# Designing a minibinder against dynein light chain

The surface covered by this 63-residue minibinder consisted mostly of β-strands, bordered by loops and part of a helix, on a dynein light chain from Dothideomycetidae. The binder's first strand paired with an exposed target strand, and its first helix lay across the neighbouring sheet.

Target sequence: MAELEKDIKEKLEPQVKSVDMSEDMQQEAIEVAQEAMDKYNIEKEIAHHIKRTFDERKGATWHCIVGRNFGSFVTHETKHFIYFYLGHCAILLFKTQ

Starting binder sequence: MKVEVEIGYSPDDEDYEQLVENALAFFLDVAKSHPNAKFALEDDKGDRYDFTAEEILEIAKLQ

Predicted starting complex, target first:
Amino acid sequence: MAELEKDIKEKLEPQVKSVDMSEDMQQEAIEVAQEAMDKYNIEKEIAHHIKRTFDERKGATWHCIVGRNFGSFVTHETKHFIYFYLGHCAILLFKTQ
Amino acid sequence: MKVEVEIGYSPDDEDYEQLVENALAFFLDVAKSHPNAKFALEDDKGDRYDFTAEEILEIAKLQ
């Protein structure tokens, strides 16, 4: 029981701070970020994985930054923007074309 | 297309220097795609540093 519940709780809970994209795309961004954080410990590698995955799946050009405790404001005309937390990591992902 | 990106940080955080480095690399990535983009770093004490895409590209050359 405790081990199974711990496995479920080891998944990072997303905290979406700002979003301008479809619900399906929002869910995909969170899942790809969770995959990246499982695979990499370095913030630049996490960001690169997310960017590359979205470029491949959704078309270029996506930009991603991962870090702790940063705030972000983006002025954009795109419908492809999300800013969220997974645990202590802040993630900004948006498309510029 | 207009793109403006601001990243806020706290210089009291132990890893703030890594965040600033990551933010500048991120700005460079955007600047290469959007030469009219504008960027800012603002700390939680009110100090603000603004960059044009041209300035970001010039900073990258100082490596």
């Amino acid at each position: 029981m405790a081990e199974l519940e711990k496995d479920i709780k080891e998944k990072l809970e997303p905290q979406v701070k700002s979003v301008d994209m479809s619900e399906d795309m929002q869910q995909e961004a969170i899942e790809v970020a969770q995959e990246a954080m499982d695979k990499y410990n370095i913030e630049k590698e996490i960001a690169h994985h997310i960017k590359r995955t979205f470029d491949e799946r959704k078309g270029a050009t996506w930009h991603c930054i991962v870090g702790r405790n940063f705030g972000s404001f983006v002025t954009h005309e795109t419908k492809h923007f999300i800013y969220f937390y997974l645990g202590h990591c802040a993630i900004l992902l948006f498309k510029t074309q | 297309m207009k793109v403006e990106v601001e990243i806020g940080y706290s210089p009291d955080d132990e890893d703030y220097e890594q965040l600033v480095e990551n933010a500048l690399a991120f700005f460079l990535d955007v600047a290469k795609s959007h030469p009219n983009a504008k960027f800012a770093l603002e700390d939680d004490k009110g100090d603000r540093y603004d960059f044009t895409a041209e300035e970001i590209l010039e900073i990258a050359k100082l490596q």

All structures and binding effects described here were computed, not measured. Each variant was made from and compared with the reference, meaning the best design up to that point. Replacements always refer to binder residues.

## 1. E21A

E21A, in the first helix, left predicted binding about the same and was not kept. The glutamate had only grazed target K44, and alanine made no lasting contact. Binder N22 also lost its hydrogen bond to target E43, at no evident cost.

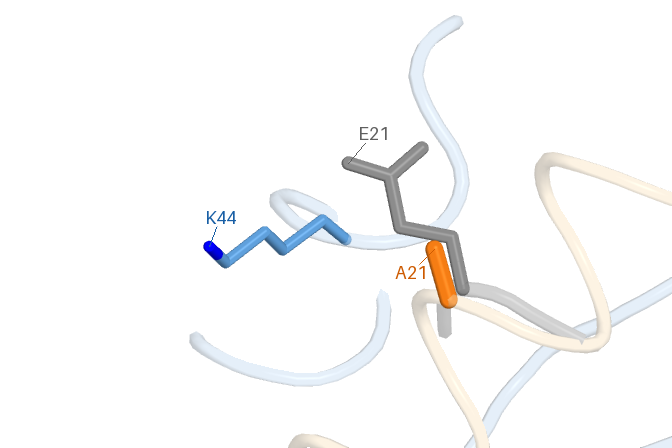
E21A beside target K44, with the old side chain in gray, the new one in orange and the target in blue. Throughout, dashed lines are the polar contacts of just the one model drawn; the description keeps to bonds found in a majority of the models.

## 2. M1E

The M1E variant scored level with the reference and was set aside. The N-terminal methionine had rested against target T78 and T96, whereas glutamate sat near the like charge of target E77. This suggests that the terminal side chain contributed little.

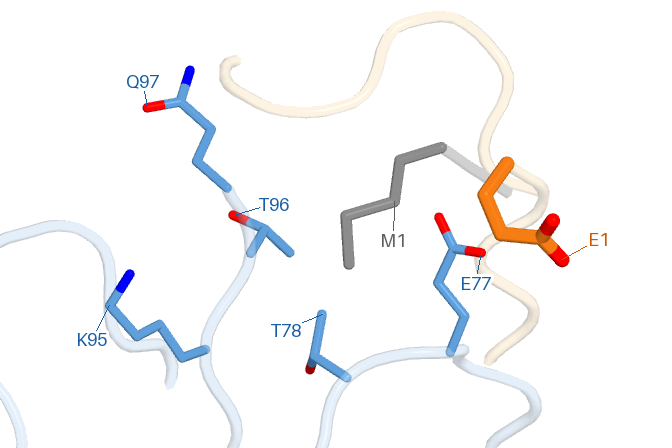
M1E with target E77, T78, K95, T96 and Q97.

## 3. E6P, Y9A and S33Q

Together, E6P, Y9A and S33Q were predicted to diminish binding greatly. The variant could not be placed reliably on the target. Binder Y9 and S33 had been marginal contacts, but E6 had shared a backbone hydrogen bond with target F73. Proline lacks an amide hydrogen and may have disrupted this strand pairing, although it was not tested alone.

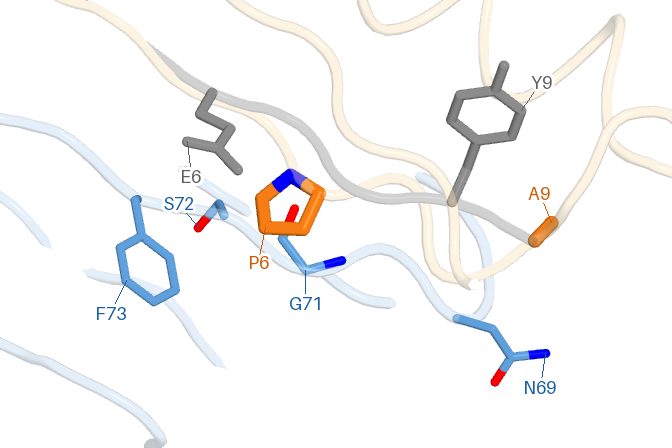
E6P and Y9A laid onto the reference pose, near target N69, G71, S72 and F73.

## 4. V5A, Y9W and D15S

Combining V5A, Y9W and D15S gave a far poorer predicted binder, with no dependable docking position. In the binder's strand, V5 had nestled against target V74 and F94, while Y9 and the loop residue D15 had skimmed target N69 and R68, respectively. Lost hydrophobic contact or the tryptophan's bulk could have been responsible, but the effects could not be separated.

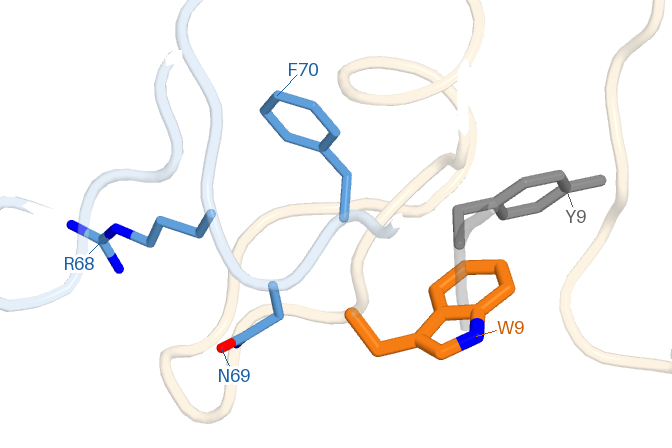
Y9W superimposed on the reference pose, beside target R68, N69 and F70.

## 5. D13H

The loop replacement D13H scored below the reference, and its placement became uncertain. The aspartate had only brushed target N69, so the contacts did not explain the decline.

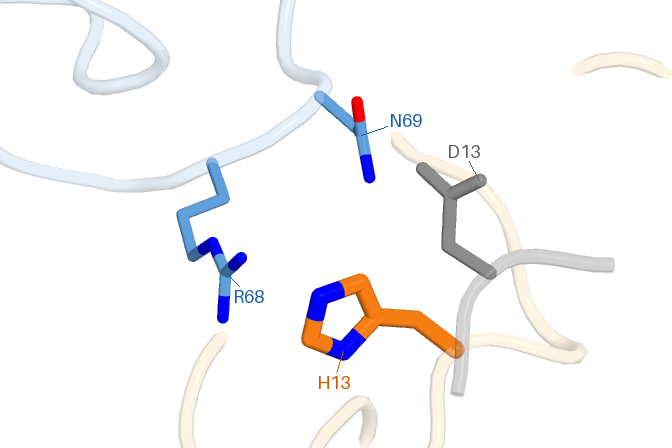
D13H near target R68 and N69.

## 6. E4I, G8Y and D29S

E4I, G8Y and D29S were jointly predicted to boost binding greatly, and this variant became the reference. Both strand positions kept their backbone hydrogen bonds, to target T75 and G71, and added side-chain contact: binder I4 lay against target F73 and T75, and binder Y8 along target G71, S72 and F73. In the helix, serine preserved the aspartate's hydrogen bond to target H63.

Elsewhere, binder N22 gained contact with target I65 and a hydrogen bond to the V66 backbone, while binder V3 and V5 drew away from target F94. Covering the exposed strand with nonpolar and aromatic groups plausibly helped, though no replacement was isolated.

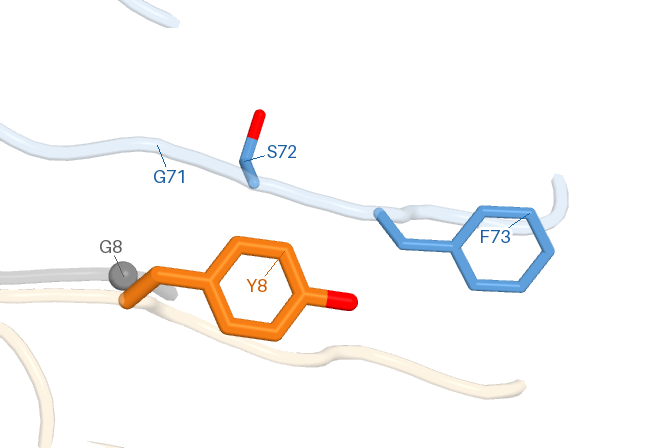
G8Y alongside target G71, S72 and F73.

## 7. Y8I, L19M and F26V

With Y8I, L19M and F26V, the design was a poorer predicted binder. Isoleucine kept the strand pairing but did not reach target F73, and methionine touched target F70 as leucine had. Binder F26 had spanned target H63, C64, I65, L92 and F94, of which valine retained only H63 and I65. Binder D15 also lost a salt bridge to target R68. Thinner hydrophobic coverage was a likely cause, but could not be tied to one position.

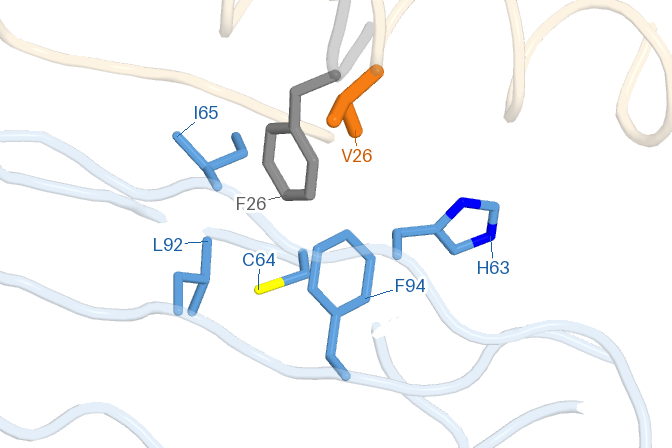
F26V facing target H63, C64, I65, L92 and F94.

## 8. N22V

On its own, N22V scored far below the reference and left the binder without a well-defined position. This helix asparagine had contacted target K44 and I65 and formed hydrogen bonds to target E43 and the V66 backbone. Valine's side chain can form neither bond. Since the E43 bond had been dispensable in variant 1, the V66 bond or the asparagine's shape may have mattered more.

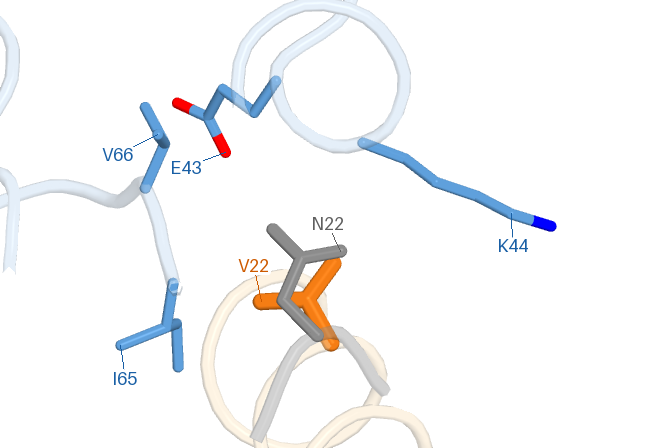
N22V among target E43, K44, I65 and V66.

## 9. I7E

A large drop in predicted binding followed I7E, and no convincing complex emerged. The isoleucine had reached from the binder's strand to target I65 and F70. Burying a charge against those nonpolar side chains was probably too costly.

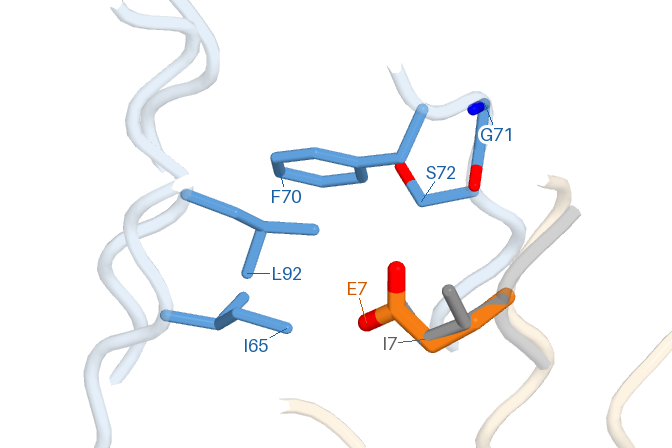
I7E laid onto the reference pose, with target I65, F70, G71, S72 and L92.

## 10. H34N

H34N made a better predicted binder and was carried forward. In the loop after the first helix, histidine had both leaned on target T96 and hydrogen-bonded to it, whereas asparagine kept just the bond. A smaller polar group may have fitted more easily, though no added contact accounted for the gain.

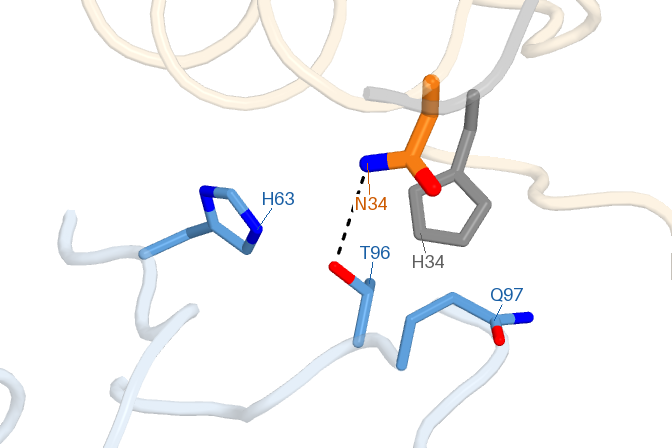
H34N near target H63, T96 and Q97.

## 11. A23V

The helix replacement A23V was predicted to diminish binding sharply, and the binder's placement was unresolved. Alanine had made only glancing contact with target I65. A larger side chain may have crowded the interface or the binder's own fold.

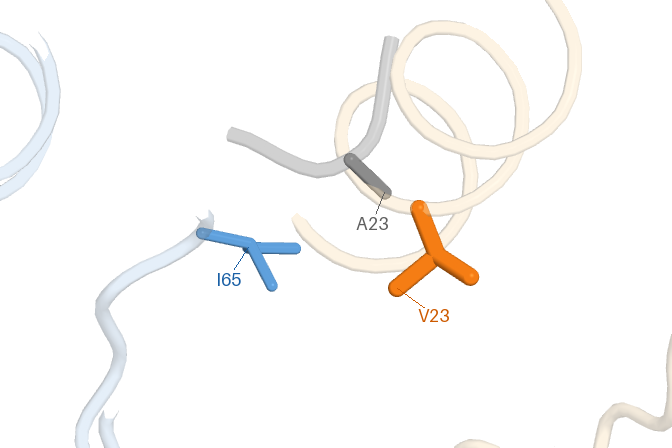
A23V beside target I65.

## 12. V3A, A23L and S33T

The variant carrying V3A, A23L and S33T scored far below the reference and lacked a reliable bound arrangement. Binder V3 had rested on target T96, and binder S33 had skirted target T61, H63 and T96. Enlarging binder A23 again fitted the crowding interpretation, but the other replacements could have contributed.

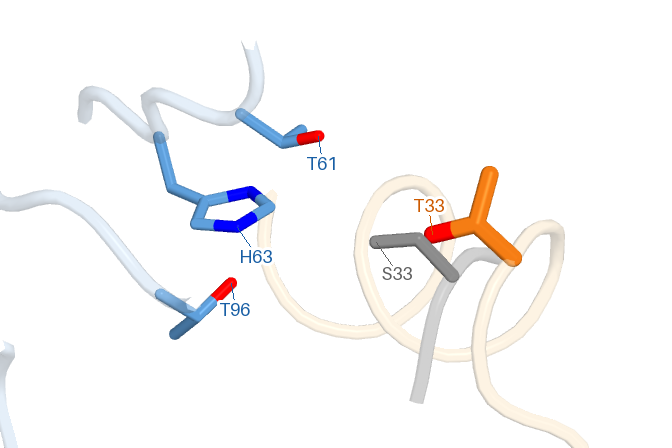
S33T superimposed on the reference pose, near target T61, H63 and T96.

## 13. I7T, D15H and F26L

I7T, D15H and F26L together produced a much poorer predicted binder. Threonine only grazed target N69 and F70, giving up the isoleucine's close fit with I65 and F70. Histidine lost the aspartate's salt bridge to target R68, while leucine kept all the phenylalanine's partners except target L92. Backbone pairing with target T75 also moved from binder I4 to K2, suggesting that the strand had slipped.

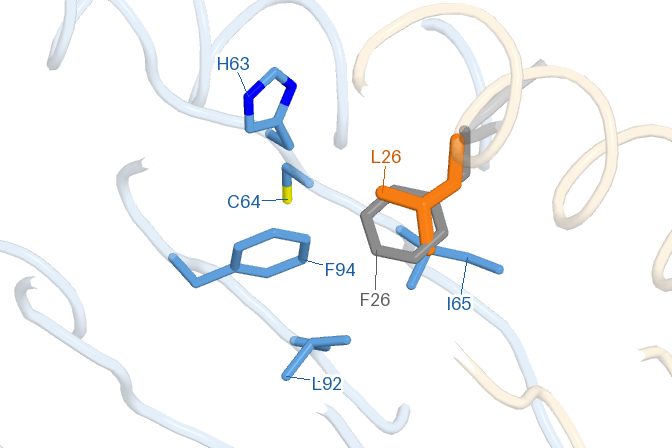
F26L with target H63, C64, I65, L92 and F94.

## 14. V5M, Y8H and S33R

Predicted binding diminished steeply with V5M, Y8H and S33R, and the complex could not be modelled with confidence. Binder V5 had sat against target V74, binder Y8 had covered target G71 through F73, and binder S33 had scarcely reached the target. Methionine or arginine may have been too long, or histidine too polar, but the cause remained open.

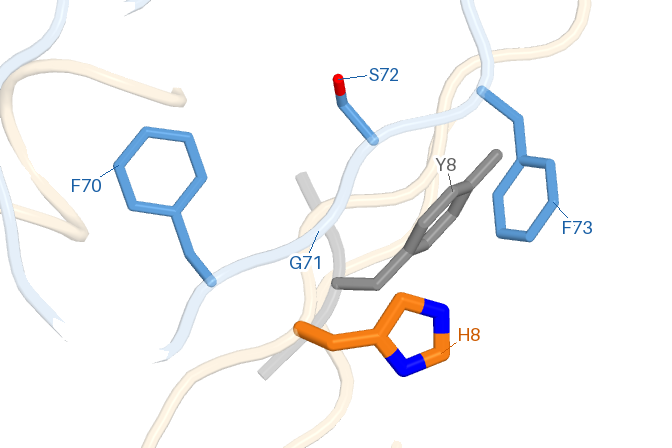
Y8H alongside target F70, G71, S72 and F73.

## 15. S29W

S29W scored far below the reference, with no trustworthy placement. Serine, like aspartate before it, had hydrogen-bonded to target H63. Tryptophan probably forfeited that bond and was too bulky for the helix to settle against the sheet.

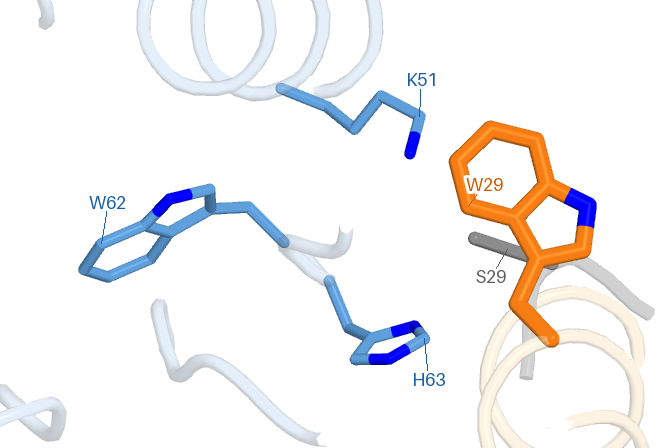
S29W near target K51, W62 and H63.

## 16. F26L

Made alone, F26L was predicted to boost binding, and it joined the reference. Leucine gave up target L92 but retained H63, C64, I65 and F94, and binder V5 regained contact with target F94. Leucine may have filled the site while letting its neighbours sit closer. By inference, the loss in variant 13 came from I7T, D15H or the combination.

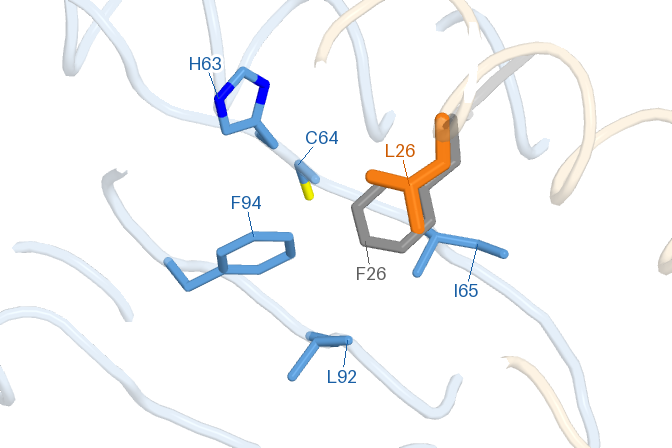
F26L facing target H63, C64, I65, L92 and F94.

## 17. S10K, P11K and A53V

S10K, P11K and A53V made no appreciable difference to predicted binding and were not retained. None of the original residues had steadily touched the target, and afterwards only the lysine at position 10 brushed target N69. Binder D13 lost a hydrogen bond to that residue without apparent penalty.

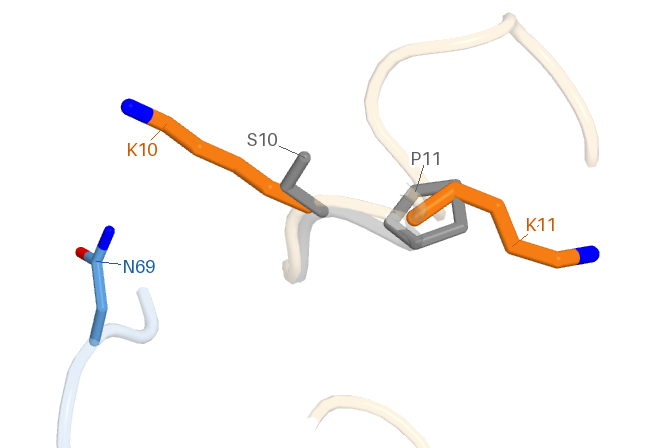
S10K and P11K near target N69.

## 18. E6K

The charge reversal E6K scored about the same as the reference, which stayed in place. Lysine kept the backbone hydrogen bond to target F73, suggesting that this position worked mainly through its main chain. Contacts of binder V5 with target F94 and binder Y8 with target F73 lapsed, so neither seemed essential.

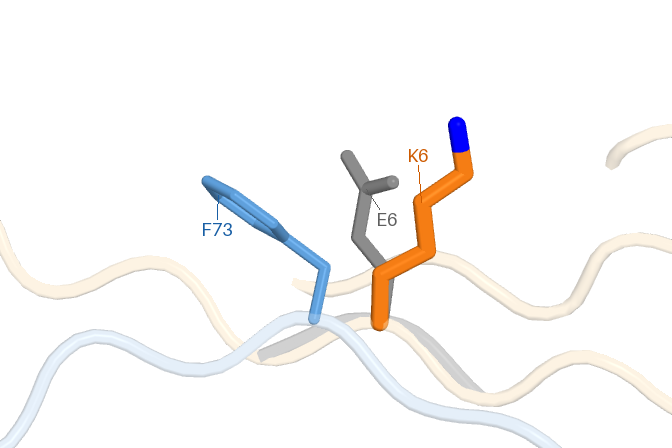
E6K beside target F73.

## 19. L19W

L19W, in the first helix, gave a poorer predicted binder. Leucine had contacted target F70, and tryptophan also reached I65 and G67. However, binder I7 lost target I65, binder V5 lost target F94, and the hydrogen bond to target N69 passed from binder D13 to S10. The large ring may have won its contacts by displacing its neighbours.

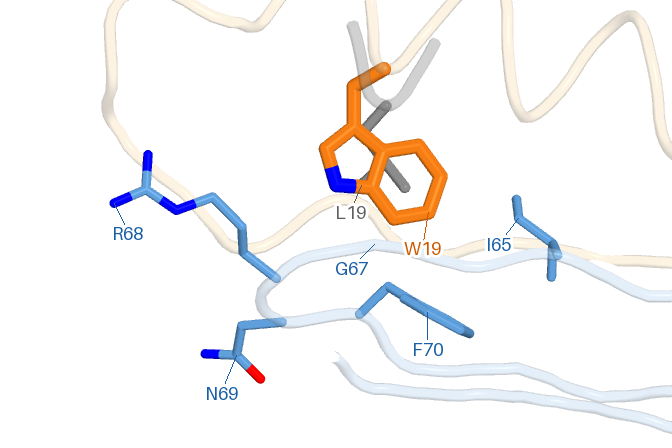
L19W with target I65, G67, R68, N69 and F70.

## The final design

Variant 16 was the best overall and a far better predicted binder than the starting design. It carried E4I, G8Y, F26L, D29S and H34N, and its interface was modelled with confidence.

Final binder sequence: MKVIVEIYYSPDDEDYEQLVENALALFLSVAKSNPNAKFALEDDKGDRYDFTAEEILEIAKLQ

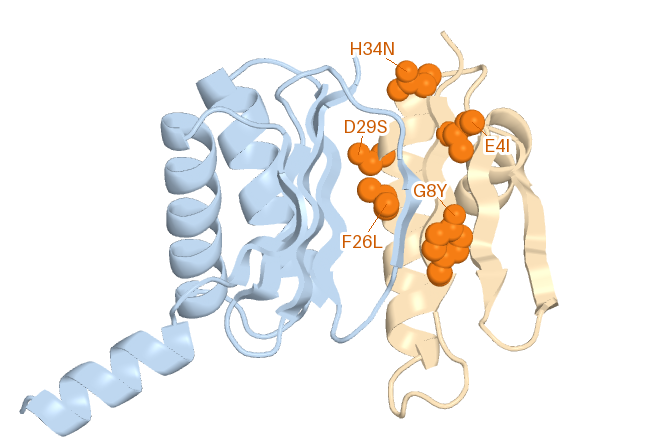
The final complex, with the target in pale blue, the binder in pale orange and side chains that differ from the start as orange spheres.

## What this target wants from a binder

The predictions favored a strand paired through binder positions 4, 6 and 8 with the backbone of target T75, F73 and G71. Isoleucine at 4 and tyrosine at 8, introduced together, covered that target strand, while position 6 accepted either charge. Beside it lay a hydrophobic patch formed by target I65, F70, V74 and F94, met by binder V5, I7, L19, L26 and V30. Medium-sized aliphatic side chains suited this patch, with leucine preferred to tryptophan at 19 and to phenylalanine at 26.

Around the patch, the predictions favored compact polar groups on the binder: N22 for target E43 and the V66 backbone, S29 for target H63, and N34 for target T96. They argued against glutamate at 7, histidine at 13, valine at 22 and added bulk at 23 or 29. Proline in the pairing strand was also suspect, though seen only in combination. Binder positions 1, 10, 11, 21 and 53 tolerated the replacements tried but offered no predicted gain.